Minibinder edits against a Solitalea DUF192 domain-containing protein

The target is a DUF192 domain-containing protein from Solitalea.

Target sequence: MIKNTAFYLLLATAVGITSCGGGSEAKKENIKSNEEITEIPEPKFLREGELSFIAKDGKELKKIDIEIADDQQQQEQGLMYRKSMADSQGMLFIFPDSDQRNFWMHNTFISLDIIYANEKNEIVKICKNAEPLNENQNLSSDKNAKYVIEVNGGFSDKYGLAEGDKISFKR

Starting binder: MFPFERLLQGMTEEELIERLFQIRQQFRKRYQRMIKQGYSEEDLEILKEQYIFFFYLLVREFAQ

All structures and outcomes described here are model predictions, not experimental results.

The first mutant of the starting binder is Phe27Val/Arg60Val. Phe27, in the first helix, lies against target Ile17 and Cys20, while Arg60, in the second, hydrogen bonds to target Tyr81. The mutant is predicted to bind worse. Neither valine keeps a steady contact, probably for lack of reach, and binder Ile52 and Phe55 lose touch with target Thr18 and Ala12, respectively. The starting design remains the incumbent.

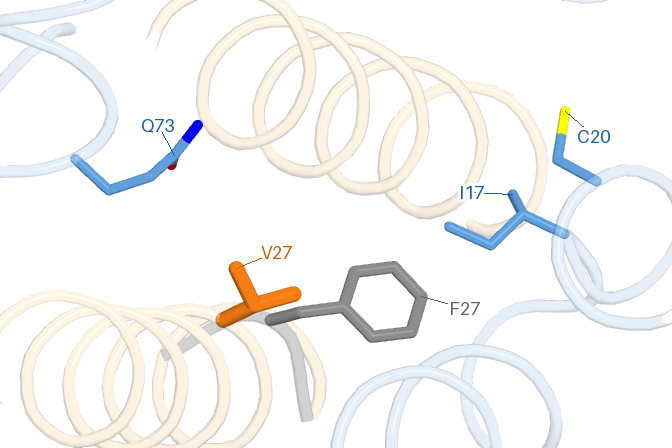
Phe27Val beside target Ile17, Cys20 and Gln73, with the old side chain gray, the new one orange and target residues blue. Throughout, dashed lines are the polar contacts of just the one model drawn; some don't hold up in repeat predictions, and the text doesn't count them.

Val59Asn/Gln64Leu alters the binder's C-terminal end, where Val59 rests on target Tyr8 and Gln64 only grazes target Met1. Computed binding goes down, and the pair is dropped. The pose shifts: Asn59 meets target Phe7 instead, Leu64 finds no partner, and binder Arg24 loses its hold on target Val15. A polar amide may suit this greasy stretch of target helix less well than valine does.

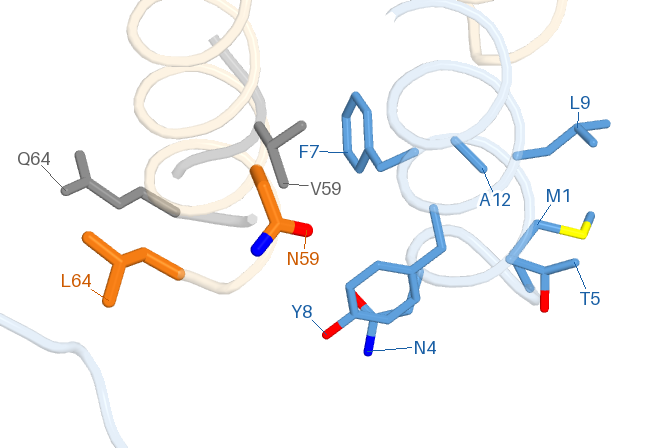
Val59Asn/Gln64Leu with target residues including Phe7, Tyr8 and Ala12.

Phe53Lys/Phe55Trp replaces aromatic residues in the second helix. Phe53 sits against target Ile40, Pro43 and Tyr81, and Phe55 against target Ala12, Val15 and Ile17. This mutant is predicted to bind far worse and is discarded. The model cannot place it with confidence, so there are no new contacts to read. Putting a charge into the nonpolar site around binder position 53 is a plausible cause, though the edits are not separated.

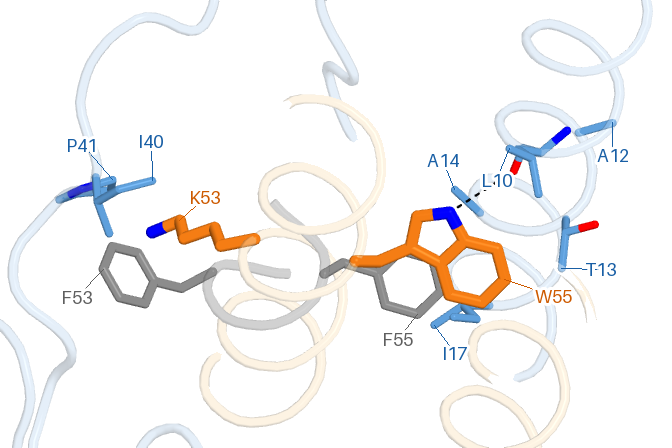
Phe53Lys/Phe55Trp near target Ala12, Ile17, Ile40 and Pro41.

In Phe27Thr/Lys48Asn/Phe55Glu, binder Phe27 and Phe55 both start out on the hydrophobic stretch around target Ile17, and Lys48 brushes target Thr18 and Cys20. The combination is expected to hurt, leaving the incumbent in place. Thr27 and Asn48 make no lasting contact, and Glu55 hardly reaches target Leu11 and Val15. The binder shifts, breaking its Tyr51 hydrogen bond to target Asp71. Small or charged polar groups probably cover this nonpolar surface poorly.

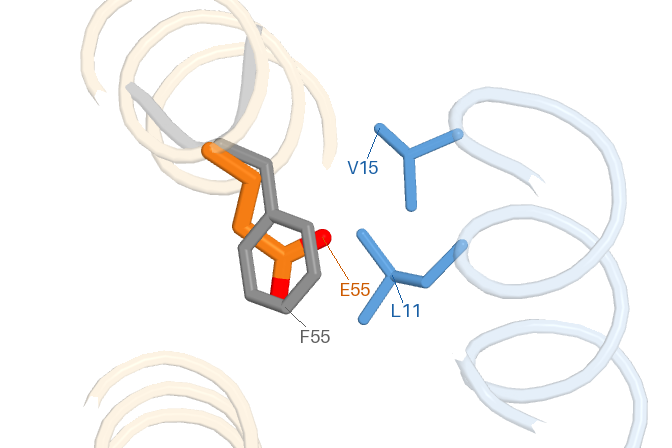
Phe55Glu near target Leu11 and Val15, with the old binder laid onto the new pose.

Next comes Lys48Gly/Arg60Val/Phe62Leu. Binder Lys48 is only marginally engaged, Arg60 bonds to target Tyr81, and Phe62 leans on target Tyr8. These edits are predicted to destabilize the complex and are not kept. Leu62 still meets Tyr8, but Gly48 and Val60 have no stable partners. The lost hydrogen bond may matter, as may placing flexible glycine within a helix.

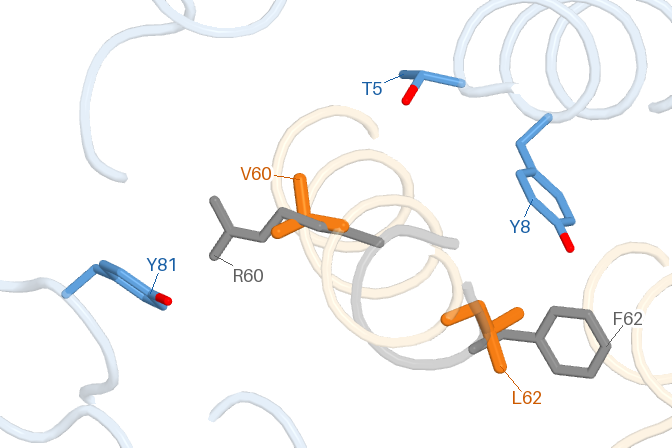
Arg60Val and Phe62Leu with target Thr5, Tyr8 and Tyr81.

Met1Phe/Arg30Tyr/Phe62Met touches separate parts of the interface. Binder Met1 nestles among target Glu76, Gln77, Met80, Trp104 and His106, with backbone hydrogen bonds to Trp104 and Glu150. Arg30 forms salt bridges with target Glu48 and Asp70, and Phe62 contacts target Tyr8. Computed binding falls sharply, so the starting design stays. No reliable pose emerges. Removing the positive charge that faces the acidic residues could be responsible, as could crowding at the N-terminus.

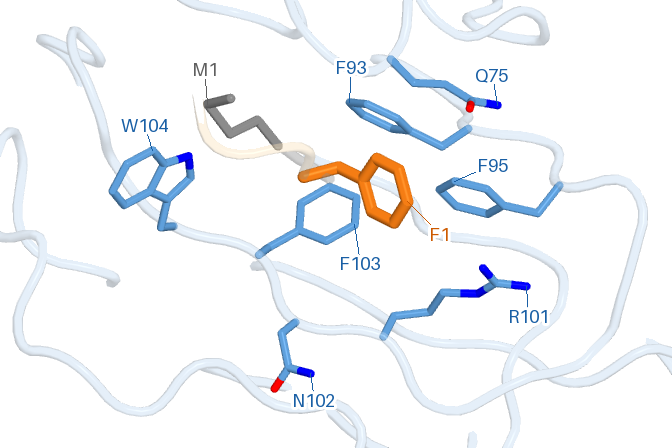
Met1Phe among target residues including Gln75, Phe93, Phe95 and Trp104.

Glu13Ile/Arg30Lys/Glu49Gln changes charged positions. Binder Glu13 skims target Phe7 and Tyr8, and Glu49 pairs with target Lys44. Arg30, besides making its salt bridges, sits close to the like charge of target Arg171. The mutant is predicted to bind better and becomes the incumbent. Lys30 keeps the bridge to target Glu48 and a hydrogen bond to the Ile68 backbone, adds one to Gln74, and no longer pairs with Asp70 or crowds Arg171. Ile13 is barely involved, and Gln49 gives up its salt bridge. Reduced repulsion at position 30 is a reasonable explanation, but no edit is tested alone.

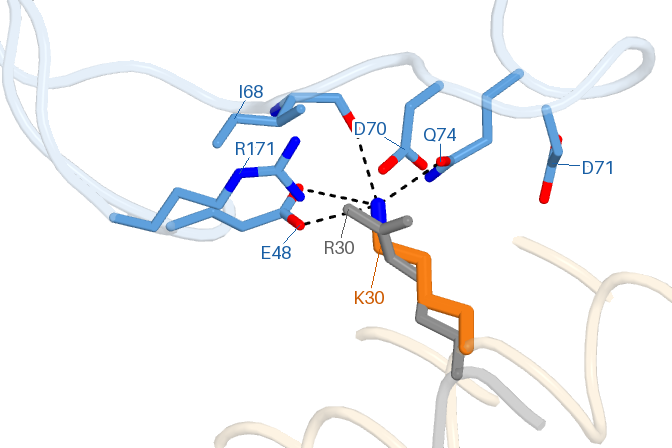
Arg30Lys with target Glu48, Ile68, Asp70, Gln74 and Arg171.

On this new background, Arg6Phe/Arg24Asn/Phe27Tyr alters a loop residue and the first helix. Binder Arg6 has no steady partner, Arg24 lies along target Val15 and Gly16 and bonds to the Val15 backbone, and Phe27 covers target Ile17 and Cys20. The set is predicted to be neutral and is not adopted. Asn24 preserves the backbone bond, while Phe6 and Tyr27 make no consistent contact. The particular contacts of Phe27 therefore seem dispensable here.

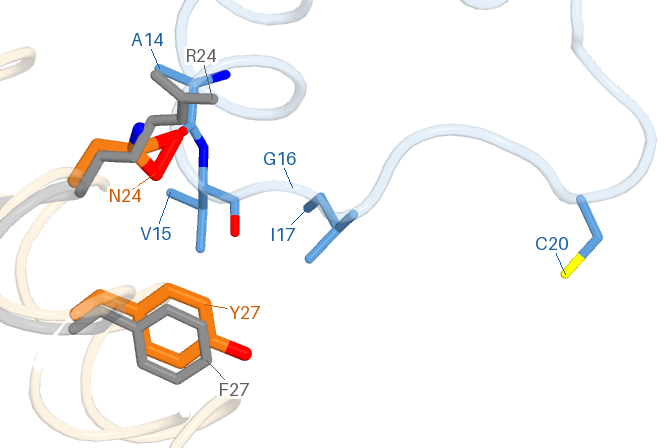
Arg24Asn and Phe27Tyr beside target Val15, Gly16, Ile17 and Cys20.

Met1Pro/Phe2Met rewrites the binder's N-terminus, which in the incumbent's model is only loosely engaged: Met1 grazes target Gln75, Phe93 and Phe103, and Phe2 hovers by Gln75, Glu76 and Asn102 through Trp104. Computed binding goes up, and both edits are carried forward. Pro1 settles against target Glu76, Met80 and Trp104, making a backbone hydrogen bond with Trp104. Met2 bonds backbone to backbone with target Gln75 and reaches Phe95. A rigid proline followed by a flexible nonpolar side chain may seat the tip more securely.

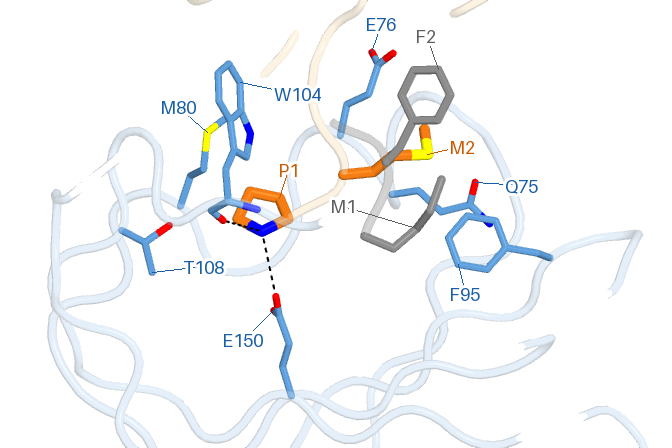
Met1Pro/Phe2Met with target Gln75, Glu76, Met80, Phe95 and Trp104, the old binder laid onto the new pose.

Phe53Leu/Arg60Thr/Ala63Asn returns to the second helix. Binder Phe53 contacts target Ile40, Pro43 and Tyr81, Arg60 now just brushes Tyr81, and Ala63 lies against target Lys3 and Tyr8. Predicted binding is about the same, so the incumbent holds. Leu53 keeps Ile40 and Pro43, Thr60 grazes Tyr8, and Asn63 hydrogen bonds to Tyr8. Position 53 appears to accept a sizeable hydrophobic side chain without an aromatic ring, and the already loose Arg60 may have had little to lose.

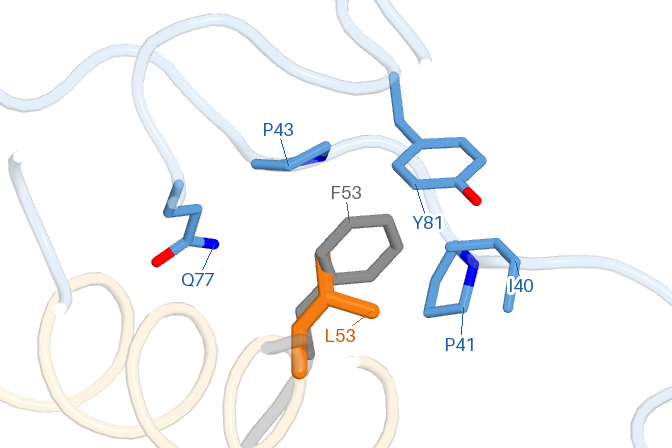
Phe53Leu with target Ile40, Pro41, Pro43, Gln77 and Tyr81.

In Met2Gln/Gln50Asn/Ile52Leu, the outgoing Met2 touches target Gln75, Glu76 and Phe95. Binder Gln50 hydrogen bonds to target Glu67, Gln77 and the Lys44 backbone, and Ile52 meets target Thr18. The edits are expected neither to help nor to hurt, and are left behind. Gln2 retains the Gln75 backbone bond and the Phe95 contact, Asn50 keeps the hydrogen bonds, and Leu52 still meets Thr18. Replacements of similar size or chemistry seem to do much the same work.

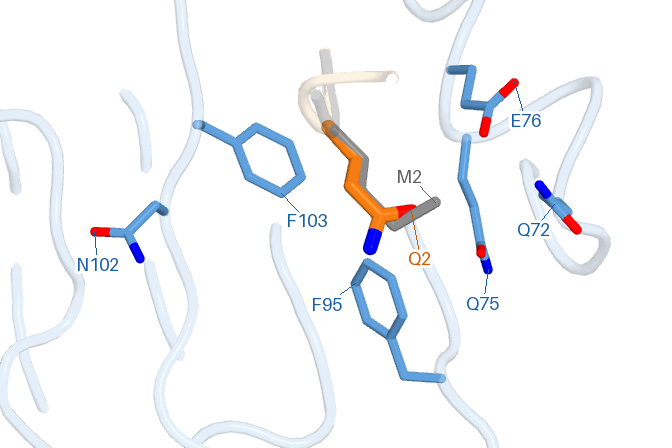
Met2Gln near target Gln75, Glu76, Phe95 and Phe103.

Arg24Glu/Tyr56Leu reverses a charge and removes a ring. Binder Arg24 runs along target Val15, Gly16 and Ile17, bonding to the Val15 backbone, while Tyr56 rests on target Ile40. Computed binding is essentially unchanged, as is the incumbent. Glu24 loses the hydrogen bond but still lies against Val15 and Ile17, and Leu56 maintains the Ile40 contact. That target stretch is uncharged, which may be why it accepts either charge.

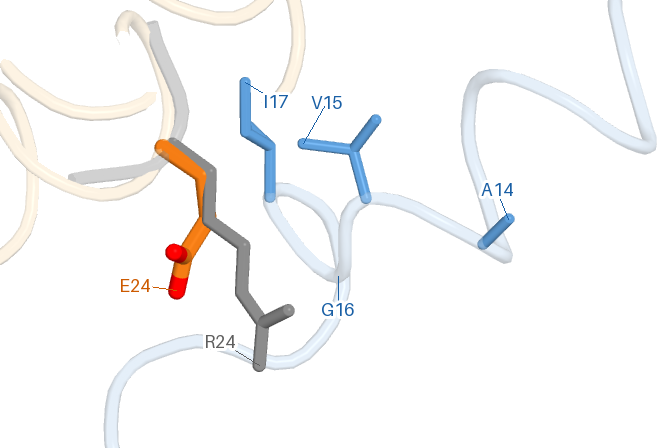
Arg24Glu beside target Ala14, Val15, Gly16 and Ile17.

Arg24Tyr/Ile46Ser pairs another edit at that site with one in the second helix, where binder Ile46 leans on target Lys44. The pair is predicted to be deleterious and is set aside. Neither new residue holds a contact, the pose moves, and binder Gln50 loses its bond to the Lys44 backbone. Since position 24 has tolerated quite different residues, the loss of nonpolar bulk at 46 is a likely contributor, although a poorly fitting tyrosine cannot be excluded.

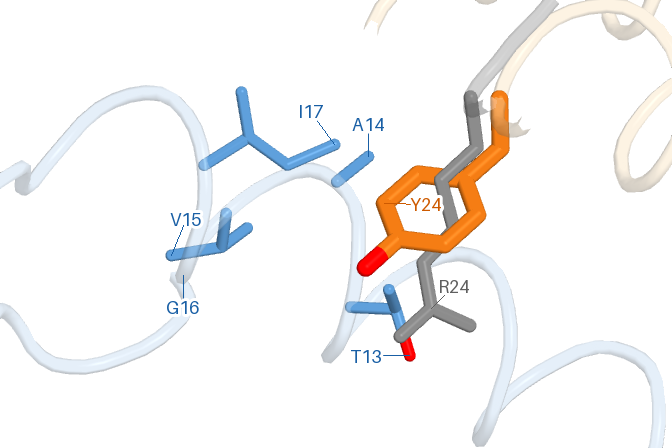
Arg24Tyr alongside target Thr13 through Ile17.

Phe53Pro/Gln64Arg changes the residue facing target Ile40, Pro43 and Tyr81, together with the binder's unengaged last residue. The mutant is predicted to bind worse than the incumbent, which stays. Pro53 touches target Ile40 and Pro41 but not Pro43 or Tyr81, and Arg64 remains free. Farther away, binder Pro1 and Pro3 lose contacts with target Asn102 through Trp104. Proline offers less surface than phenylalanine or leucine and probably strains the helix.

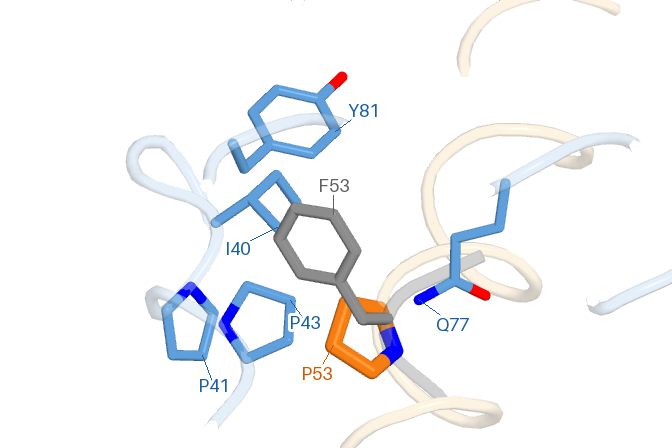
Phe53Pro with target Ile40, Pro41, Pro43 and Tyr81.

Arg24His/Phe27Tyr/Phe55Trp alters residues along the target's N-terminal stretch. Binder Arg24 contacts target Val15 through Ile17, Phe27 touches Cys20, and Phe55 covers Ala12 and Ile17. No clear change in binding is predicted, and the edits are not retained. None of the new side chains makes a steady contact, so the contacts do not explain the result. Tolerance of Trp55 here does suggest that Lys53 was the larger problem in Phe53Lys/Phe55Trp.

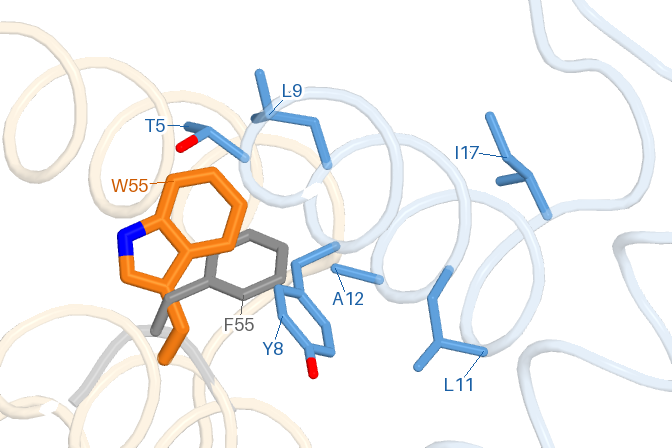
Phe55Trp among target Tyr8, Leu11, Ala12 and Ile17.

Phe4Pro/Gln50His edits the N-terminal loop and the second helix. Binder Phe4 lies against target Glu76, Met80, Trp104 and His106, while Gln50 bonds to target Glu67, Gln77 and the Lys44 backbone. The edits are predicted to stabilize the complex, and the mutant becomes the incumbent. Pro4 touches only Trp104. His50 gives up Glu67, keeps the other bonds and adds contact with target Pro43 and Leu46, while binder Glu61 gains a hydrogen bond to target His106. A stiffer N-terminus and a ring that fits the target loop could each contribute.

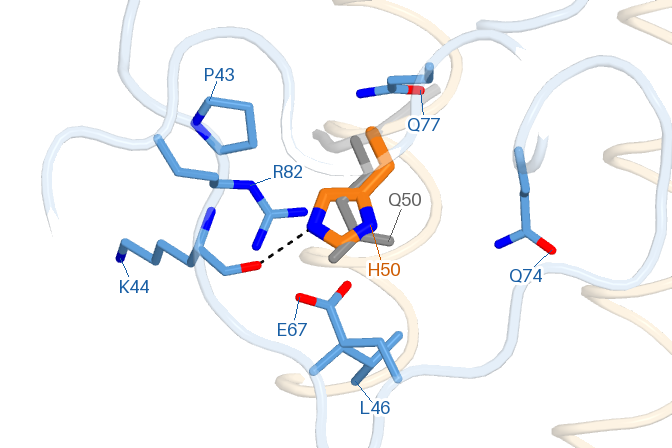
Gln50His with target Pro43, Lys44, Leu46, Glu67 and Gln77.

The best design overall carries Met1Pro/Phe2Met/Phe4Pro/Glu13Ile/Arg30Lys/Glu49Gln/Gln50His. It is predicted to bind far better than the start, with a confidently modelled interface.

Final binder: PMPPERLLQGMTIEELIERLFQIRQQFRKKYQRMIKQGYSEEDLEILKQHYIFFFYLLVREFAQ

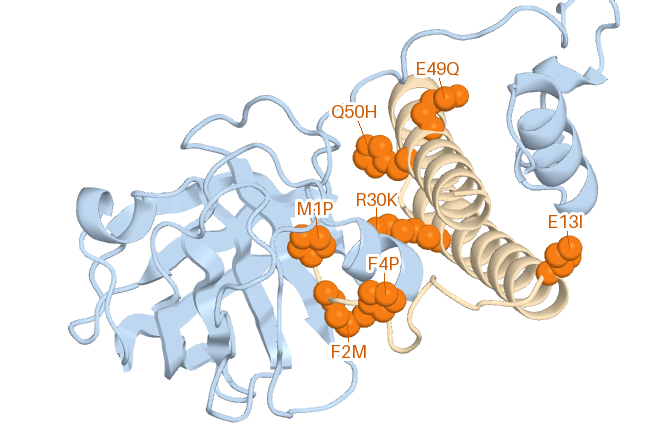
The whole final complex, with the target pale blue, the binder pale orange and side chains that differ from the start as orange spheres.

For this target, the predictions favor a proline-rich binder N-terminus that lies against target Trp104 and makes backbone hydrogen bonds with it and Gln75, with methionine or glutamine at position 2 reaching target Phe95. They favor lysine at binder position 30, facing target Glu48 and Gln74, and histidine at 50, fitting against target Pro43 and Leu46 while bonding to the Lys44 backbone. These preferences all come from edits made in groups.

The second helix appears to need nonpolar side chains: phenylalanine or leucine at 53 for target Ile40 and Pro43, an aromatic at 55 near target Ala12 and Ile17, and probably hydrophobic residues at 46 and 59. Binder position 24 is fairly permissive, and 27 accepts phenylalanine or tyrosine. Best avoided, since each appears only in mutants predicted to bind worse, are lysine or proline at 53, glutamate at 55, small residues at 27 or 46, and the combination of phenylalanine at 1 with tyrosine at 30.